The binder covers a mostly helical surface of a DUF3870 domain-containing protein from Clostridiaceae, where a hydrophobic patch lies among charged side chains. All structures here are models, and every gain, loss or neutral result is computed rather than measured.

Target sequence: MKRNKIFVSGYAKLPGGITATEVYTEIAMTAVLDRVTGKIYEIECTLVTNTAREYIKKLLAGRNIKDIDDMVKDIADNYFGIAKKAIIASLTNCYERYILITKSGNEDK

Starting antibody Fv: VH: EVQLVQSGAEVKKPGSSVKVSCKASGYWFFTYAISWVRQAPGQGLEWMGVIDLLLDITNYAQKFQGRVTITADESTSTAYMELSSLRSEDTAVYYCARIFTVISYVLAYWGQGTLVTVSS VL: NFMLTQPHSVSESPGKTVTISCTRSSGDIGSNGVQWYQQRPGSAPTTVIYEGDQRPSGVPDRFSGSIDSSSNSASLTISGLKTEDEADYYCQSYDDSLKRNVFGGGTKLTVL

This is the structural model for those sequences.
């Protein structure tokens, strides 16, 4: 049975690279979405500090994944940490996953 | 205002390479993918490839795989397309084009085009 | 990998309606939407329809687009044809499996 609330994730590397002797640093954007409408019920990003995690959650939760351009603009204009590009890329990867999932369903009709 | 300004026309000998630049302004260069499209005289549009810094993707049309290299310099907001082993059939106008939105396949903003002539 | 096929040329008189077809050789025409570009001689292309039937701001409403899944094709329709509509028209779609853009061969529209 296909559930209405679906889980998607998107990953991105932090800018600045990492050495071969360090833990490879990626961030994950994870979201619970409405399969049909794209509403974001829950969203979370693996940033180091609670302030950063809560800021991104409050900025994005309750919005719609289909409004990716507006969300990317809000992050670009208001988030001034080293992870800005990674946050945007990981969110965009969540969008791409959502589109793949819903496009496959539309192709069956 | 989004603008894409390309380098000037070039004349090349067969077997050489050409590198065309595309300087972007009016937006955050990182955010939107840039495609390269060429058009030989009297012919249609032919997609060559894309660079997407946001998603860390570079893809090429199969016809150009191995001869084309698309790069970008974020510090100067400039994309580049290099085509090697030039032949006379590579004579064309080369365009850069930016997608409309972060994830769109629409090529909404186009450079003015760069004529590359390959002659012996 | 798929191809998009367009008629080489079409012609029609001012004030009339013309339809330009774009047929996808394999896979579903509707999977990634279809864009239509207008190109006048000596100029870069401009978008007149995107995602099958959407019109960019500034494009007259006499330009319309549609998708026909049964024939696996897209159509660009120009009503109230004007001499300024004389141009080359290209359809374009995205190949999800190869992550590549595909253009149709182009259609020369002549307005008599």

Binder residues carry H: (heavy chain) or L: (light chain), while target residues have no prefix. Numbering is sequential along each chain.

Initially, H:Trp28 of CDR-H1 lies against Ala76, Lys84, Lys85 and Ile88. CDR-H2 covers Thr92 and its neighbors, and CDR-H3 reaches Ile68, Asp69, Val72 and Tyr95. The light chain makes polar contacts with Lys103. Each mutant is made from, and compared with, the current lead, beginning with this design.

## Mutant 1

Changing H:leucine 54 to valine, H:valine 102 to alanine and L:aspartate 28 to serine gives a much poorer predicted binder. In the current lead, H:Leu54 touches Ile88, Ala89 and Thr92, and H:Val102 touches Asp69 and Val72. Trimming both may cost too much packing, but the mutant cannot be placed reliably.

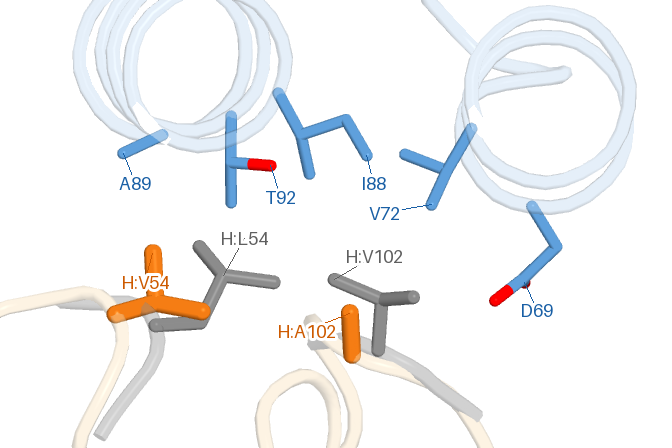
H:Leu54 to valine and H:Val102 to alanine, overlaid on the earlier pose near Val72 and Ile88, with old side chains gray, new ones orange and target residues blue. These views use one predicted model apiece and draw its polar contacts as dashes; the text follows the consensus of the predictions, so the two can differ.

## Mutant 2

With H:tryptophan 28 to tyrosine, H:leucine 54 to isoleucine and L:asparagine 32 to isoleucine, the modelled interaction gets weaker. Tyrosine offers Ala76 and Ile88 a smaller ring, and isoleucine cannot reproduce the L:Asn32 hydrogen bond to Lys103. Either could matter, though the new pose is uncertain.

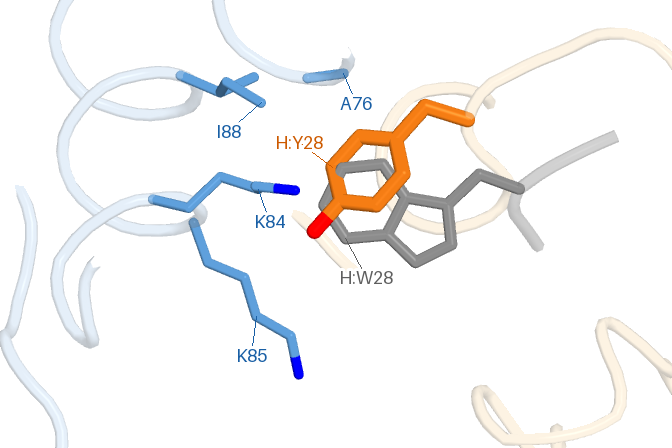
H:Trp28 to tyrosine, beside Ala76, Lys84, Lys85 and Ile88.

## Mutant 3

On its own, H:leucine 54 to valine comes out ahead in the prediction and is carried forward. The shorter side chain keeps Ala89 and Thr92 but lets go of Ile88, which does not explain the gain. Mutant 1's setback therefore probably involves its other changes.

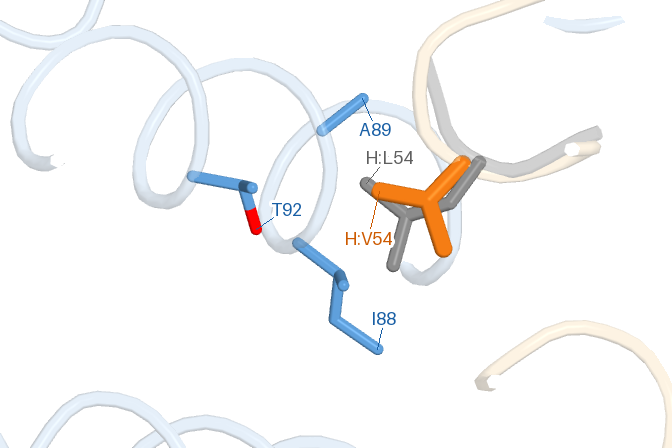
H:Leu54 to valine, beside Ile88, Ala89 and Thr92.

## Mutant 4

The change of H:isoleucine 103 to arginine is computed to be strongly favorable and joins the current lead. Isoleucine at this CDR-H3 position rests against Thr92, Tyr95 and Glu96. Arginine lies along Ile68, Thr92 and Tyr95 and forms a salt bridge with Glu96. Its long stem apparently preserves packing while delivering a complementary charge.

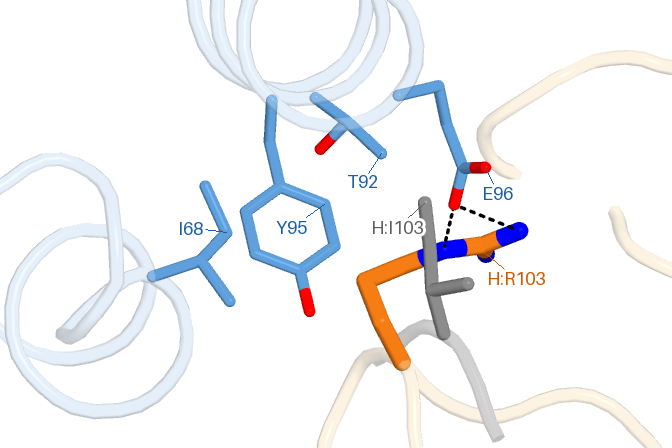
H:Ile103 to arginine, among Ile68, Thr92, Tyr95 and Glu96.

## Mutant 5

Combining H:tryptophan 28 to isoleucine, H:threonine 101 to aspartate and H:arginine 103 to isoleucine is computed to be very unfavorable. No dependable pose emerges. Plausible causes include losing the Glu96 salt bridge, removing a broad ring and placing a negative charge beside Asp69, which H:Thr101 touches.

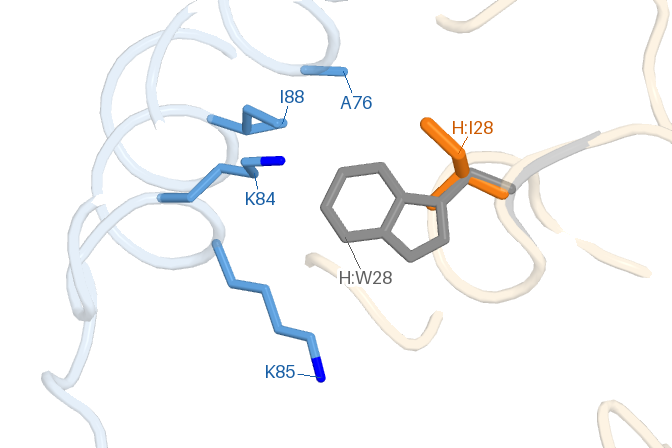
H:Trp28 to isoleucine, overlaid on the earlier pose near Ala76 and Ile88.

## Mutant 6

Changing H:leucine 55 to valine makes the modelled interaction much weaker. This CDR-H2 leucine sits against Thr92, whereas valine only grazes Asn93. H:Val102 picks up Thr92, but H:Arg103 loses Ile68. Leucine's extra reach seems to matter here.

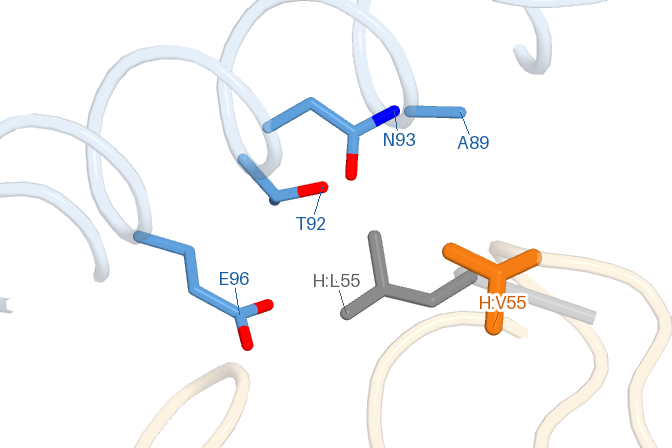
H:Leu55 to valine, near Thr92 and Asn93.

## Mutant 7

A mutant with H:tyrosine 32 to lysine, H:valine 54 to methionine and H:valine 102 to isoleucine is predicted to bind worse. Lysine turns a marginal contact with Asp69 into a salt bridge, methionine keeps the same partners, and isoleucine adds Ile68. Losses elsewhere may outweigh this: H:Phe30 leaves Ile88, H:Leu55 leaves Thr92 and H:Arg103 leaves Ile68.

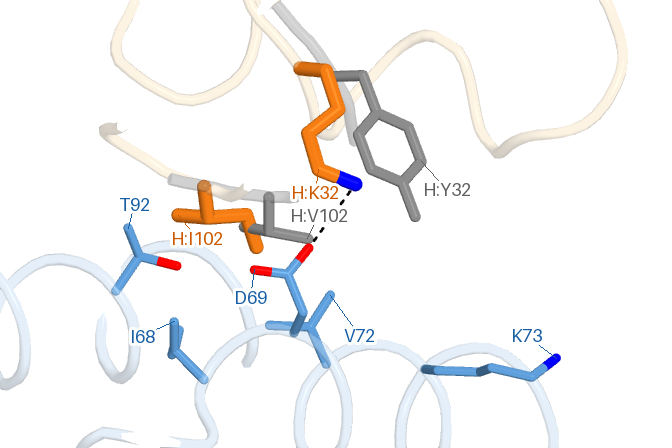
H:Val102 to isoleucine and H:Tyr32 to lysine, around Ile68, Asp69 and Val72.

## Mutant 8

Changing H:valine 102 to phenylalanine is neutral in the prediction and is not kept. The ring adds Ile68 and Thr92 to valine's partners, but the backbone hydrogen bond to Asp69 disappears. H:Thr101 also loses Asp69 and H:Arg103 loses Ile68, so gains and losses may cancel.

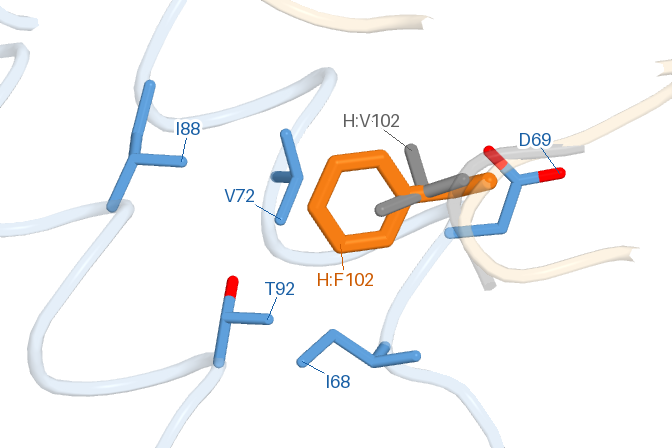
H:Val102 to phenylalanine, among Ile68, Asp69, Val72 and Thr92.

## Mutant 9

After L:aspartate 28 to serine, predicted binding is about the same and the current lead stands. The CDR-L1 aspartate only brushes Asp108, and serine finds no lasting partner, consistent with a peripheral position.

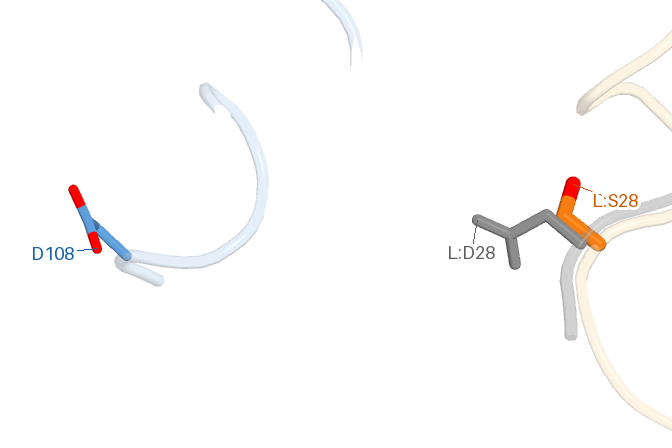
L:Asp28 to serine, near Asp108.

## Mutant 10

Together, H:valine 54 to leucine, H:valine 102 to phenylalanine and L:arginine 100 to glutamate give a better predicted binder, and all three are carried forward. The binder settles differently on the target. H:Phe102 gives up the backbone bond to Asp69 and nestles among Ile68, Val72, Thr92 and Tyr95. H:Leu54 covers Ile88 and Ala89 but not Thr92. H:Trp28 moves from Lys84, Lys85 and Ile88 to hydrogen-bond with Asp77, while H:Phe30 gains Lys84.

Neither L:Arg100 nor L:Glu100 holds a target contact. Phenylalanine alone is neutral and H:Leu54 earlier trails valine, so the benefit cannot be assigned to one change.

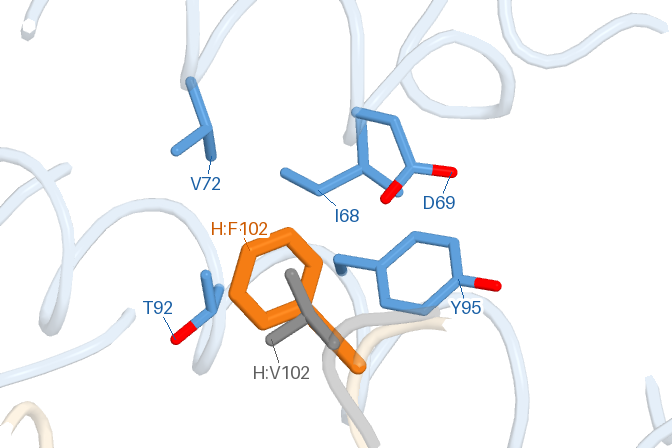
H:Val102 to phenylalanine near Ile68, Val72 and Tyr95, with the old binder overlaid on the new pose.

## Mutant 11

The set of H:tryptophan 28 to tyrosine, H:phenylalanine 30 to tyrosine and H:leucine 53 to valine comes out far behind in the prediction. H:Tyr28 still hydrogen-bonds to Asp77 but no longer packs against it, H:Tyr30 loses Lys84, and H:Val53 drops a faint contact with Lys85. H:Arg103 also leaves Thr92, suggesting a loosening that spreads across the interface.

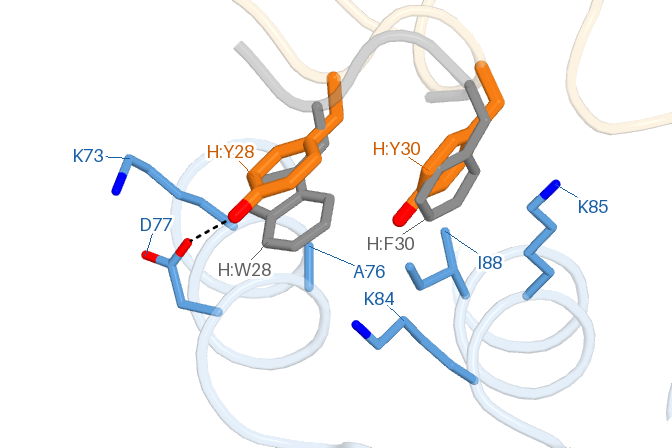
H:Phe30 and H:Trp28 each changed to tyrosine, near Asp77, Lys84 and Ile88.

## Mutant 12

The modelled interaction weakens with H:tryptophan 28 to isoleucine, H:leucine 55 to isoleucine and H:phenylalanine 102 to valine. H:Ile28 reaches Lys73 and Ala76 but lacks the Asp77 hydrogen bond, and H:Ile55 remains marginal. H:Val102 regains its backbone bond to Asp69 while losing Ile68 and Tyr95. Reduced aromatic coverage may contribute.

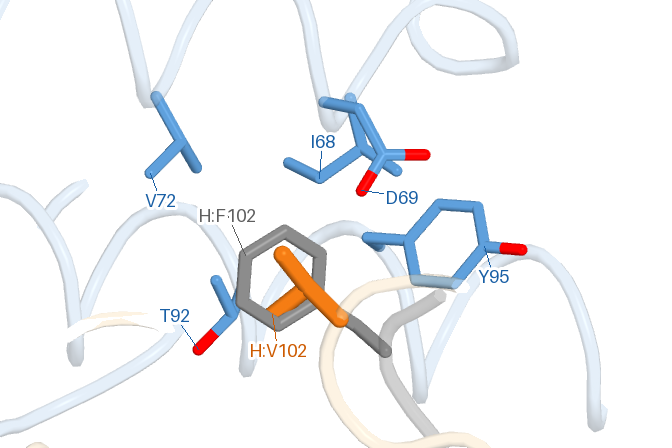
H:Phe102 to valine, among Ile68, Asp69, Val72 and Tyr95.

## Mutant 13

The single change H:threonine 31 to valine yields a far poorer predicted binder. Both residues touch Val72, and they differ only by a hydroxyl versus a methyl. Elsewhere, H:Trp28 loses packing with Asp77, H:Thr101 loses its Asp69 hydrogen bond, and H:Phe102 leaves Tyr95 while gaining a backbone bond to Asp69. The hydroxyl may help position the loops, though no direct contact shows this.

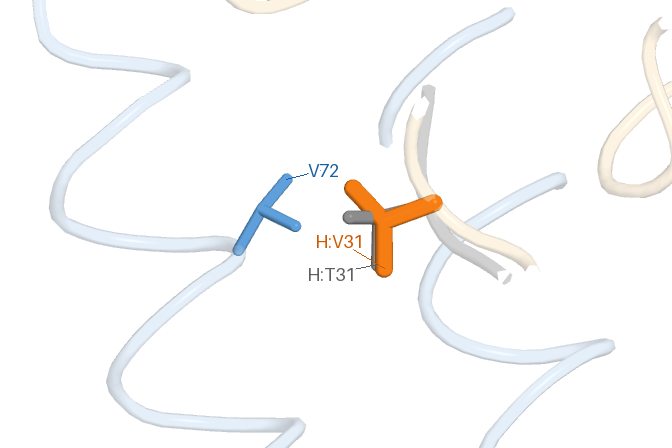
H:Thr31 to valine, beside Val72.

## Mutant 14

With H:tryptophan 28 to isoleucine, H:phenylalanine 102 to valine and H:tyrosine 105 to histidine, the prediction comes out roughly level, and nothing is kept. H:Ile28 and H:Val102 behave much as in mutant 12, H:Arg103 loses its salt bridge, and neither H:Tyr105 nor H:His105 steadily engages the target. The contacts do not explain this tolerance, but the two rings appear replaceable in some settings.

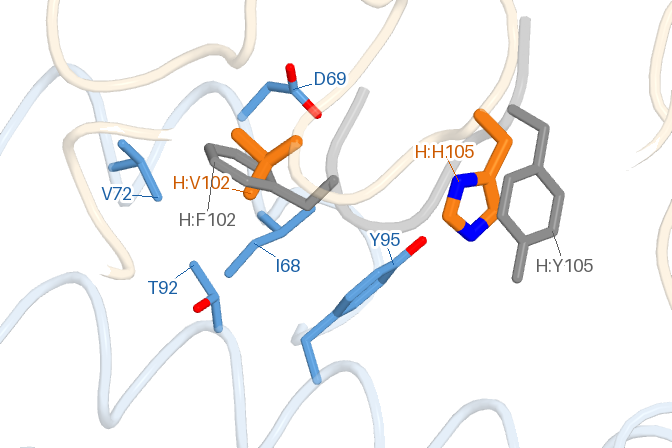
H:Phe102 to valine and H:Tyr105 to histidine, with Asp69, Val72 and Tyr95.

## Mutant 15

Changing H:leucine 55 to proline, H:arginine 103 to proline and L:serine 31 to tyrosine is computed to be highly unfavorable. In the current lead, H:Arg103 hydrogen-bonds to Thr92 and Asn93 and pairs with Glu96, while the other two contribute little direct contact. Prolines could remove those bonds and distort both loops, although the mutant's placement is unresolved.

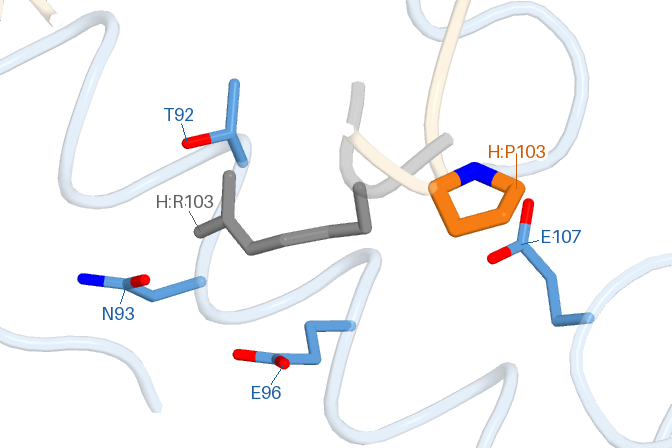
H:Arg103 to proline, overlaid on the earlier pose near Thr92, Asn93 and Glu96.

## Mutant 16

With only H:arginine 103 to serine, the design is predicted to bind much worse. It has no trustworthy pose, but serine is uncharged and probably too short to span Thr92, Asn93 and Glu96. This change isolates the arginine's importance.

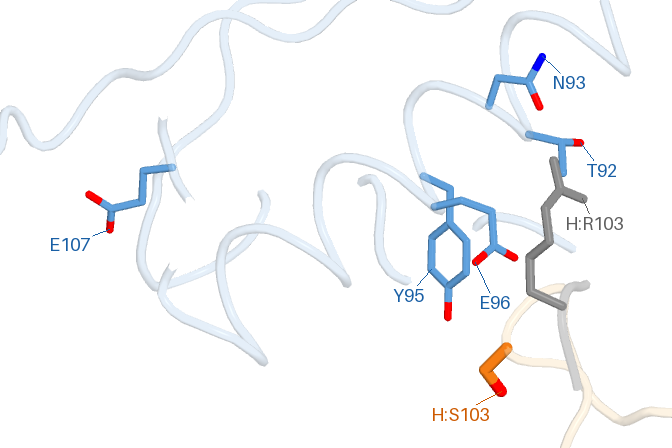
H:Arg103 to serine, near Thr92, Asn93 and Glu96.

## Mutant 17

H:arginine 103 to phenylalanine, L:serine 31 to tryptophan and L:glutamate 51 to tyrosine together fall far behind in the prediction. Neither original light-chain residue has a stable target partner, and the new contacts cannot be established. Added aromatic bulk seemingly cannot replace arginine's polar bonds.

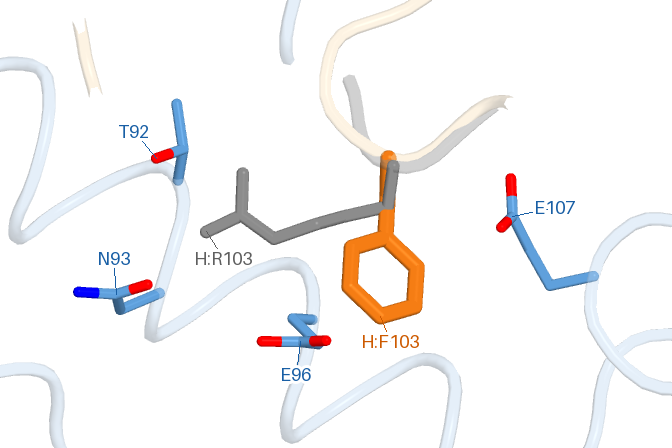
H:Arg103 to phenylalanine, overlaid on the earlier pose near Thr92, Asn93 and Glu96.

## What the predictions favor

Mutant 10 is the best overall and a far better predicted binder than the start. Its net changes are H:isoleucine 103 to arginine, H:valine 102 to phenylalanine and L:arginine 100 to glutamate.

Final sequence: VH: EVQLVQSGAEVKKPGSSVKVSCKASGYWFFTYAISWVRQAPGQGLEWMGVIDLLLDITNYAQKFQGRVTITADESTSTAYMELSSLRSEDTAVYYCARIFTFRSYVLAYWGQGTLVTVSS VL: NFMLTQPHSVSESPGKTVTISCTRSSGDIGSNGVQWYQQRPGSAPTTVIYEGDQRPSGVPDRFSGSIDSSSNSASLTISGLKTEDEADYYCQSYDDSLKENVFGGGTKLTVL

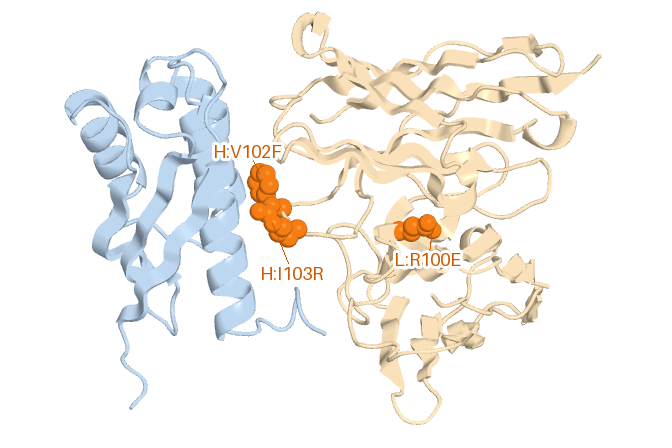
The final complex, with the target pale blue, the binder pale orange and side chains that differ from the start as orange spheres.

The predictions favor an interface carried by the heavy chain. The clearest preference is H:Arg103, a long, positive hydrogen-bond donor facing Thr92, Asn93 and Glu96. Beside it, a hydrophobic residue should cover Val72: H:Phe102 also reaches Ile68 and Tyr95, though valine can serve.

In CDR-H1, H:Trp28 meets Ala76 and Asp77, H:Phe30 covers Lys84, Lys85 and Ile88, and H:Thr31 rests on Val72. H:Leu54 or H:Val54 suits the area around Ala89, depending on context. H:Tyr32 and H:Thr101 supply hydrogen bonds to Asp69, and framework H:Glu74 pairs with Lys85.

Single changes argue against shrinking H:Arg103 to serine, shortening H:Leu55 to valine or replacing the H:Thr31 hydroxyl with a methyl. Loop prolines and an acidic residue beside Asp69 also look unfavorable, though that evidence comes only from combined changes.